# Shaping an antibody against a DUF1772 domain protein

The binder covers a patch of helices and loops on a DUF1772 domain-containing protein from Cunninghamellaceae. Two stretches, far apart in sequence, form this surface, which mixes charged and polar side chains with exposed prolines.

Target: MAHPILPLLPLIASTAQTTIGIDAVVAIPVLADLSPADASRFFNRYFYRLLGPIITLGTASSMIGSYIYFRRGGNAYFGWGALLAGLHFAYVPLVMYPCQTILENKTNKDDPRSVEKAVKKWVRVHKFRLVGDIMSAVCFTLALSAKD

Starting antibody Fv: VH: DVQLQESGPSLVKPSQTLSLTCSVTGDSIEDSVWSWIRKFPGNRLEYMGYVISFGGTYYNPSLKSRISITRDTSKNQYYLDLNSVTTEDTATYYCANKDLDYWGQGTLVTVSA VL: DIVLTQSPATLSVTPGNSVSLSCRASQSVRIYLHWYQQKSHESPRLLIKYASILESGIPSRFSGSGSGTDFTLSINSVETEDFGMYFCQQGYSSPFTFGGGTKLEIK

This is the structural model for those sequences.
């Protein structure tokens, strides 16, 4: 029998998303040590190069997980995994201002350390998002290990 | 209060490696960014490079192939190595924090045969 | 590299008078321009950070202004202890760079 690939795709996507999240939480704090121009320049390349992969992986894991749960008779873990994968995007409002601050290098006399503060806030929010991504991957793992 | 003190030889021969130590008191070097600056005869200052809190380094491109900045967190010291020196490397060398609000006293290093 | 051009190279002033020192950057450094004083046989001392913020312990006769490419250090009523070298430094983009300096001397 051919190995069923469709149920594996949400796990593969959520695991890849988690890996990107770990890299972000480990690497981006370094930007707080850099000059504002250097931090902004690096973050611009990092953010826009990862934007496509992040959207793709999160959308794929959420949509395929939902499809399996609602249309293919998948267990509840596919549903929870899909919900948690979709909640990745609920963090956008929480990081919107820190992201803009770093991307645009927003500094002024009243807050000369604004980029540094924005980096620290961005990292803190992404630690919480990473936990959610890990929980999604765990749910998809449990979905695959559950008996029919 | 952060205090920095440079130490090392005052005379180095051409083609040798200039090696300096900065001893830091009043703060841990592990959690901060630390710099080397030099002042040439004629009052020209050059920012040489820094080491960040994670141990990574940035070097001025003019020195990139010759400079190394390292640290020893157990001794609370960081180091400058400048390879293949010439008489044009004769300068007063300073250690400082990233924001350059704390400076060492400076040490004059003369490069001559 | 961002080039910082200080003018004048030498400024002679009678104590009690006020002076202004100029620093011009080859491209915008926003507010990340800092001013240092260096007297003979001493290490540089930070005077003004972020173009206009006075460092703790620095006399209020020192002030800074400007943003972008044009910056000014002002000393109101120069005192005899103020004579020496003055440098601007940009912390906006690596490599960080210094201006060539202005020598403040007694007239």
């Amino acid at each position: 029998m051919a190995h069923p690939i469709l149920p594996l795709l949400p796990l593969i996507a959520s695991t890849a998303q988690t890996t990107i999240g770990i890299d972000a939480v480990v690497a981006i704090p370094v930007l707080a040590d850099l000059s504002p121009a250097d931090a902004s320049r690096f973050f611009n390349r990092y953010f826009y190069r990862l934007l496509g992969p992040i959207i793709t992986l999160g959308t794929a894991s959420s949509m395929i997980g939902s499809y399996i749960y609602f249309r293919r008779g998948g267990n509840a873990y596919f549903g929870w995994g899909a919900l948690l994968a979709g909640l990745h995007f609920a963090y956008v409002p929480l990081v919107m201002y820190p992201c803009q601050t770093i991307l645009e290098n927003k500094t002024n006399k009243d807050d000369p350390r604004s980029v540094e503060k924005a980096v620290k806030k961005w990292v803190r929010v992404h630690k919480f998002r990473l936990v959610g991504d890990i929980m999604s991957a765990v749910c998809f793992t449990l979905a695959l290990s559950a008996k029919d | 209060d952060v205090q920095l003190q440079e130490s090392g030889p005052s005379l180095v021969k051409p083609s040798q490696t200039l090696s300096l130590t900065c001893s830091v008191t009043g703060d841990s070097i592990e959690d901060s960014v630390w710099s080397w600056i030099r002042k040439f005869p004629g009052n020209r200052l050059e920012y040489m490079g820094y080491v960040i809190s994670f141990g990574g380094t940035y070097y001025n491109p003019s020195l990139k192939s010759r400079i190394s900045i390292t640290r020893d967190t157990s001794k609370n010291q960081y180091y400058l190595d400048l390879n293949s020196v010439t008489t044009e490397d004769t300068a007063t060398y300073y250690c400082a924090n990233k924001d350059l609000d704390y400076w060492g006293q400076g040490t004059l290093v003369t490069v001559s045969a | 590299d961002i080039v910082l051009t200080q003018s004048p190279a030498t400024l002679s002033v009678t104590p009690g008078n006020s002076v202004s020192l100029s620093c011009r950057a080859s491209q915008s450094v926003r507010i990340y321009l800092h001013w240092y004083q260096q007297k003979s046989h001493e290490s540089p001392r930070l005077l003004i950070k972020y173009a206009s913020i006075l460092e703790s312990g620095i006399p209020s006769r020192f002030s800074g202004s400007g943003s972008g490419t044009d910056f000014t250090l002002s000393i109101n009523s120069v005192e005899t202890e103020d004579f020496g070298m003055y440098f601007c430094q940009q912390g906006y983009s690596s490599p960080f760079t210094f201006g060539g300096g202005t020598k403040l001397e007694i007239k």

HC and LC mark the binder's heavy and light chains, each numbered sequentially; residues without a chain label belong to the target. All structures and binding outcomes here come from computation, not experiment. Each step is compared with the template, the best design so far.

## The edges of the patch

What happens with HC S53G and LC R30Q? HC Ser53 hydrogen-bonds to Asp33 through side chain and backbone, while LC Arg30 bonds to the backbone of Asn105. The pair is expected to reduce affinity, so the template stays. No reliable pose emerges, but losing the hydroxyl and shortening arginine's reach could loosen both edges.

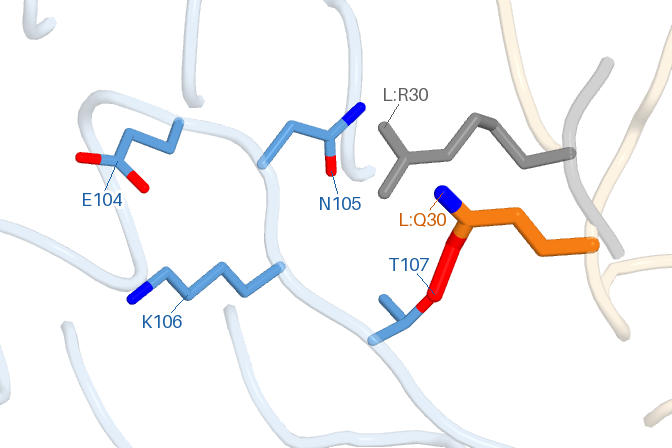
LC R30Q near target Glu104, Asn105 and Thr107, with the old side chain gray, the new one orange and target residues blue. In every panel, a dashed line is a polar contact in that particular model; the description keeps to bonds found in a majority of the models.

How do LC Y50R and S93F fare? LC Tyr50 rests on Pro112, and LC Ser93 grazes Ser35, Ala37, Asp38 and Arg41. This variant is a far poorer predicted binder and is dropped. Its placement is uncertain, though arginine may be repelled by Arg113, and phenylalanine may suit its largely polar neighbors poorly.

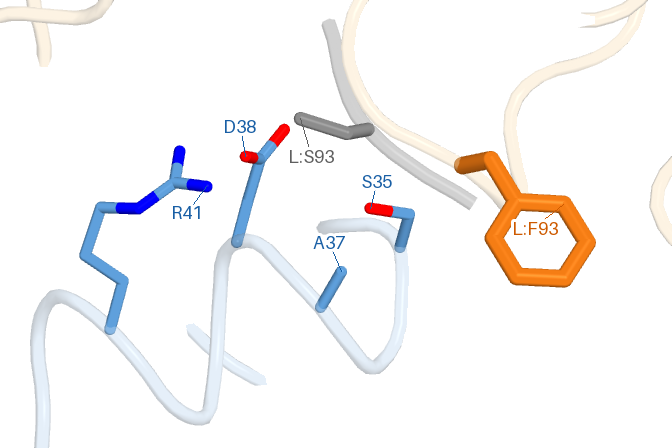
LC S93F beside target Ser35, Ala37, Asp38 and Arg41.

What about LC I53F with G91V? LC Ile53 brushes Lys109 and Pro112, and LC Gly91 lies just against Ser35 and Pro36. Together they are expected to reduce affinity sharply, and neither is kept. The model cannot place the antibody confidently; both substitutions add bulk, so crowding is plausible.

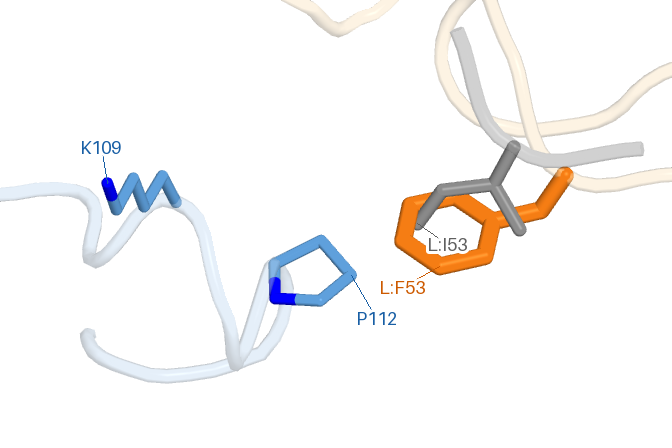
LC I53F beside target Lys109 and Pro112.

## The light chain around Pro36

What follows from LC Y32F and S93D? LC Tyr32 packs against Pro36 and Thr107 and bonds to the Pro112 backbone, whereas LC Ser93 makes only glancing contact. The result is a better predicted binder and becomes the template. LC Phe32 keeps the packing without the bond, and LC Tyr92 gains contact with Pro36. LC Asp93 packs on Ala37 and forms a salt bridge with Arg41, which may outweigh repulsion from nearby Asp38, although neither substitution is tested alone.

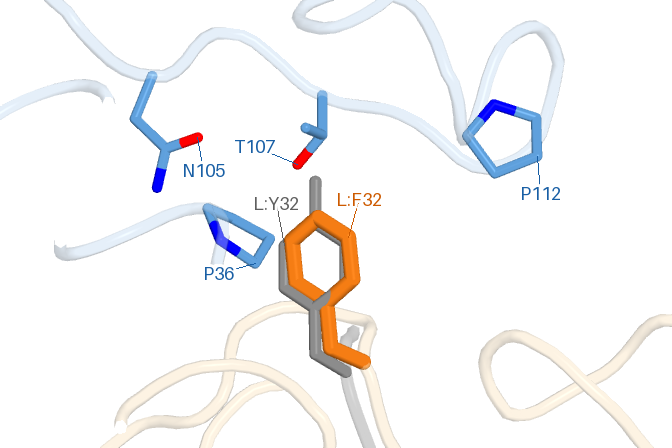
LC Y32F among target Pro36, Asn105, Thr107 and Pro112.

Where do LC I31W and D93N lead? LC Ile31 sits against Asn108 and Pro112, and LC Asp93 pairs with Arg41. The combination is expected to reduce affinity greatly and is discarded. No dependable pose is found, but neutral asparagine cannot form the salt bridge, and tryptophan may be too large for the loop.

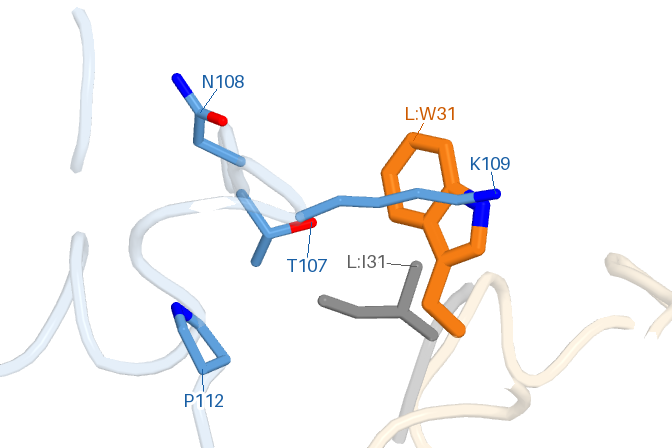
LC I31W near target Thr107, Asn108, Lys109 and Pro112.

What is the effect of LC G91D with Y92F? LC Gly91 skims Pro36. LC Tyr92 packs on Pro36 and Ala37, bonds backbone to backbone with Ala37, and also bonds to Asn105. A much poorer predicted binder results, leaving the template unchanged. With the pose unresolved, one possible cause is a charge forced against proline; another is the missing tyrosine hydroxyl.

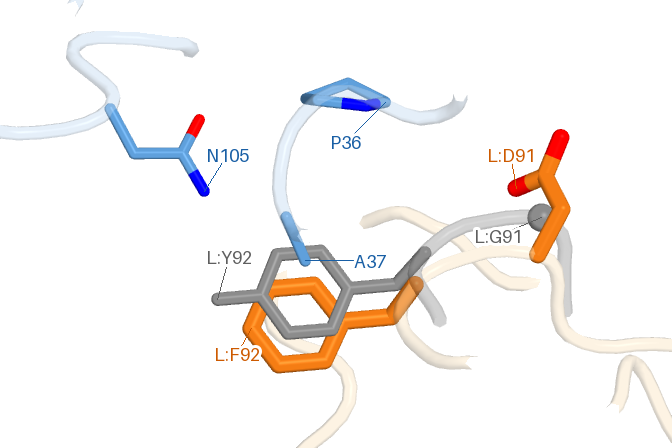
LC Y92F and G91D near target Pro36, Ala37 and Asn105.

## The heavy chain at Asp33

How does the design respond to HC S53T and Y58V? HC Ser53 hydrogen-bonds to Asp33, while HC Tyr58 has no lasting target contact. These substitutions are expected to enhance affinity, and both enter the template. HC Thr53 keeps the bonds and adds packing on Asp33, HC Val58 grazes Leu34, and LC Ile31 gains Thr107. HC Phe54 leaves Pro29, and HC Lys98 loses a salt bridge with Glu116. Threonine's extra methyl may give a snugger fit, though the valine could also contribute.

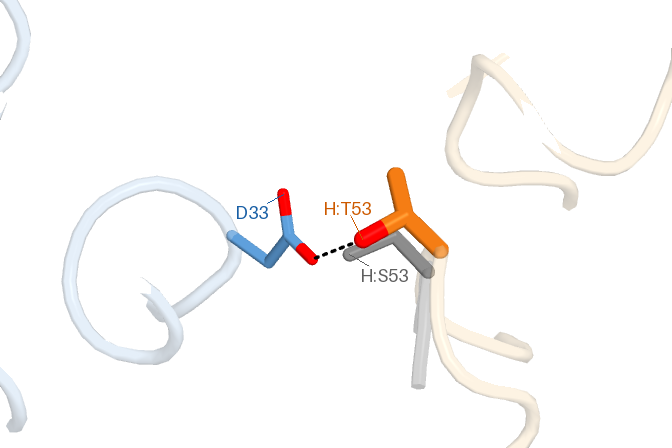
HC S53T beside target Asp33.

What do HC I52E and LC I31T do? HC Ile52 packs on Asp33, and LC Ile31 on Thr107, Asn108 and Pro112. The variant is a far poorer predicted binder and is set aside. It has no trustworthy pose, but glutamate would probably repel Asp33, and threonine offers the loop less nonpolar surface.

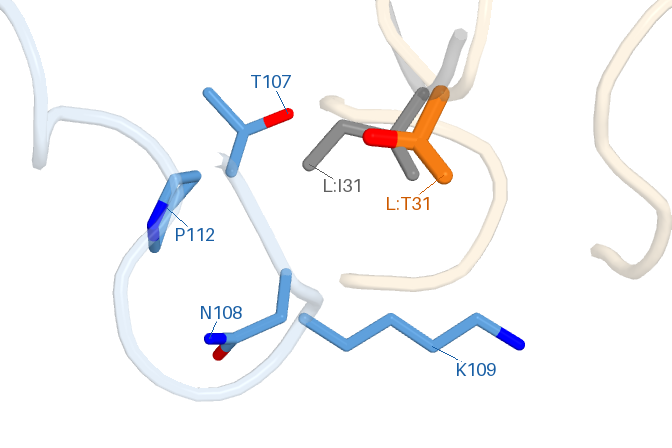
LC I31T, laid onto the earlier design's pose, near target Thr107, Asn108, Lys109 and Pro112.

## The Pro112 loop and its neighbors

How do LC S52R and I53A compare with the template? LC Ser52 only brushes Lys109, and LC Ile53 lightly touches Lys109 and Pro112. They are expected to reduce affinity and are not retained. LC Arg52 packs on Lys109, while LC Ala53 loses steady contact. HC Lys98 gains a bond to the Leu34 backbone, but LC Lys49 now lies near Arg113. Crowded positive charges and lost cover over Pro112 may explain the decline.

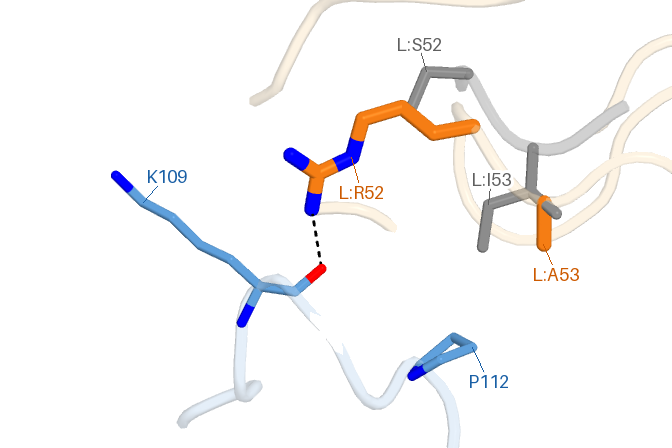
LC S52R and I53A beside target Lys109 and Pro112.

What comes of LC Y50D with G91S? LC Tyr50 lies on Pro112, and LC Gly91 just reaches Pro36. This is a poorer predicted binder, so the template stands. LC Asp50 still packs on Pro112 but forms no salt bridge with Arg113, and LC Ser91 grazes Ser35 and Pro36. The contacts change little and explain little; an aromatic face may simply suit proline better.

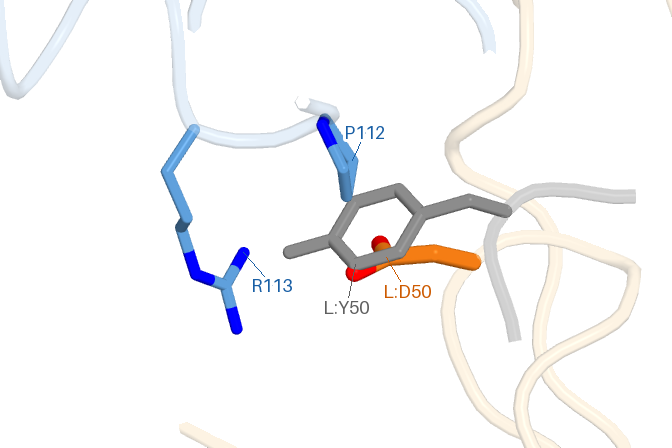
LC Y50D near target Pro112 and Arg113.

What happens when HC Y50S accompanies the reversion LC F32Y? HC Tyr50 skims Asp33, Leu34 and Ser35, while LC Phe32 packs on Pro36 and Thr107. The pair is expected to enhance affinity and is carried forward. HC Ser50 makes no steady contact. LC Tyr32 keeps the packing and now bonds to Asn105, which LC Tyr92 releases, and HC Lys98 regains its salt bridge with Glu116. Since both directions of the LC 32 swap appear in improved designs, the hydroxyl's value is unclear; the smaller HC residue may let the interface settle.

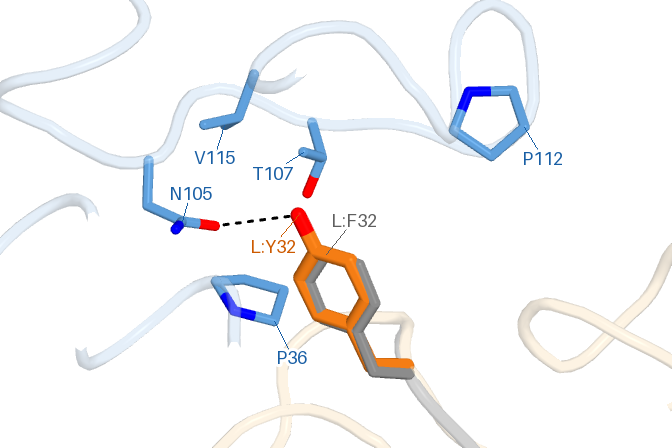
LC F32Y among target Pro36, Asn105, Thr107, Pro112 and Val115.

How do LC R30G and I53R turn out? LC Arg30 now bonds to the backbones of Glu104 and Asn105, and LC Ile53 packs on Pro112. They give a poorer predicted binder and are left behind. LC Gly30 merely grazes Thr107, while LC Arg53 keeps Pro112 and bonds to the Lys109 backbone. LC Tyr50 gains Arg113, LC Ile31 loses Asn108, and LC Tyr92 shifts from Pro36 to Asn105, displacing LC Tyr32's bond. The new contacts apparently fail to repay the lost ones.

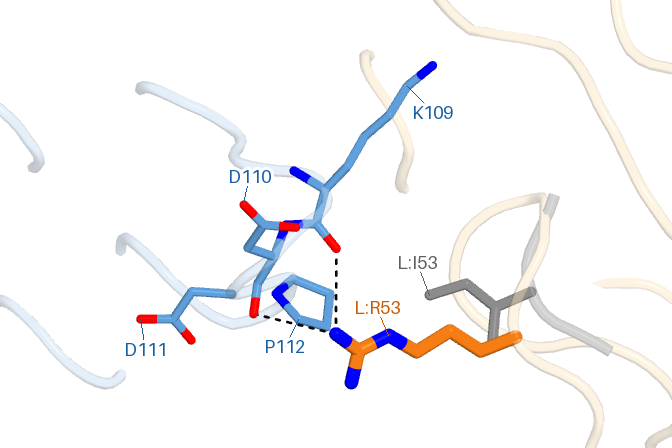
LC I53R near target Lys109, Asp110, Asp111 and Pro112.

## Contacts across both chains

What about HC V58H and D99T? HC Val58 brushes Leu34, and HC Asp99 forms a salt bridge with Arg113. The substitutions are expected to reduce affinity, and the template is retained. HC His58 only grazes Asp38, and HC Thr99 has no steady partner. Losing the charge pair is the likeliest cause.

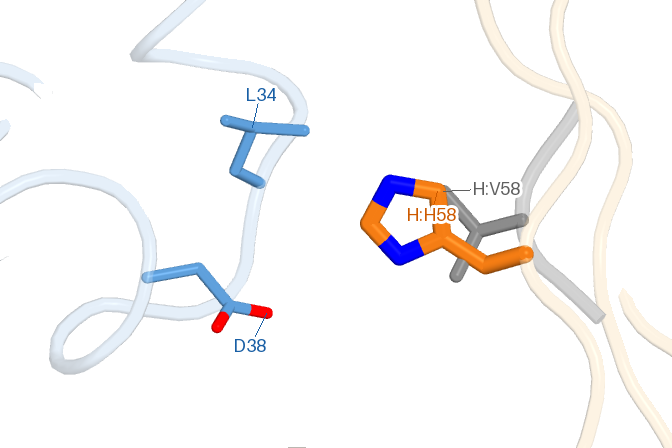
HC V58H near target Leu34 and Asp38.

Where do HC I52V and LC Y32R leave the design? HC Ile52 rests on Asp33; LC Tyr32 packs on Pro36 and Thr107 and bonds to Asn105. The variant, a much poorer predicted binder, is not adopted. Its pose is uncertain, but flexible, charged arginine probably replaces a ring poorly here, and valine may fall short of Asp33.

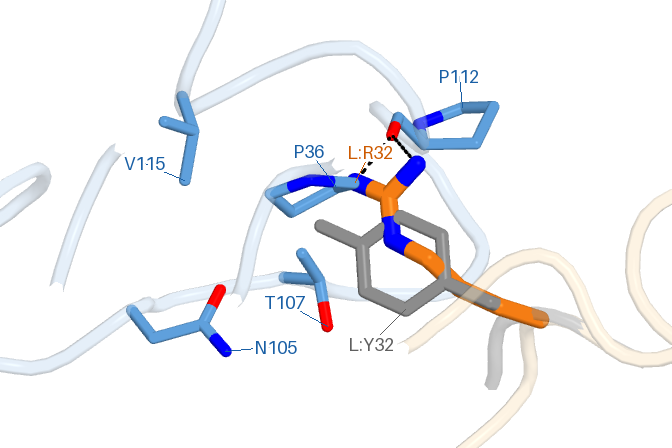
LC Y32R among target Pro36, Asn105, Thr107, Pro112 and Val115.

What results from HC V33I with LC Y50T? HC Val33 packs on Asp33, and LC Tyr50 on Pro112. This pair is expected to reduce affinity steeply and is rejected. HC Ile33 still meets Asp33, but LC Thr50 loses steady contact. LC Tyr32 gains Ser114 and LC Tyr92 gains Asn105, while HC Thr53's backbone bond to Asp33, HC Asp99's salt bridge and LC Ile31's packing on Asn108 disappear. Such scattered changes suggest that the whole antibody shifts.

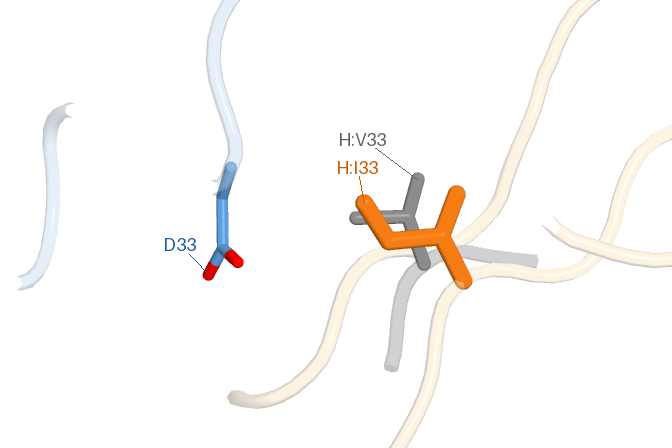
HC V33I beside target Asp33.

## What this surface asks of a binder

The best design carries HC Y50S, S53T and Y58V with LC S93D, and has tyrosine again at LC 32. It is a far better predicted binder than the starting antibody, although its modelled interface is only moderately confident.

Best design: VH: DVQLQESGPSLVKPSQTLSLTCSVTGDSIEDSVWSWIRKFPGNRLEYMGSVITFGGTVYNPSLKSRISITRDTSKNQYYLDLNSVTTEDTATYYCANKDLDYWGQGTLVTVSA VL: DIVLTQSPATLSVTPGNSVSLSCRASQSVRIYLHWYQQKSHESPRLLIKYASILESGIPSRFSGSGSGTDFTLSINSVETEDFGMYFCQQGYDSPFTFGGGTKLEIK

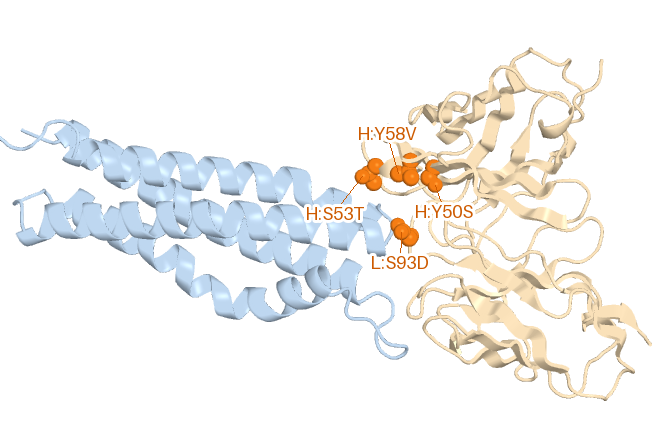
The whole final complex, with the target pale blue, the binder pale orange and side chains that differ from the start as orange spheres.

Because substitutions come in pairs, preferences at single positions remain inferences. The predictions favor enclosing Asp33 with HC Val33, HC Ile52 and a hydroxyl-bearing residue at HC 53, with small side chains at HC 50 and 58. They favor complementary charges: LC Asp93 with Arg41, HC Asp99 with Arg113, and HC Lys98 with Glu116.

Around Pro36 and Pro112, they favor aromatic rings at LC 32, 50 and 92, supported by isoleucines at LC 31 and 53. LC Arg30 reaches the backbone of Glu104 and Asn105, while LC Ser94 bonds to Asp38 and LC Phe96 covers Ser35.

The predictions argue against adding any of the tested side chains at LC Gly91, placing an acid against Asp33, adding positive charge near Lys109 and Arg113, or trading the rings on the prolines for small or charged residues.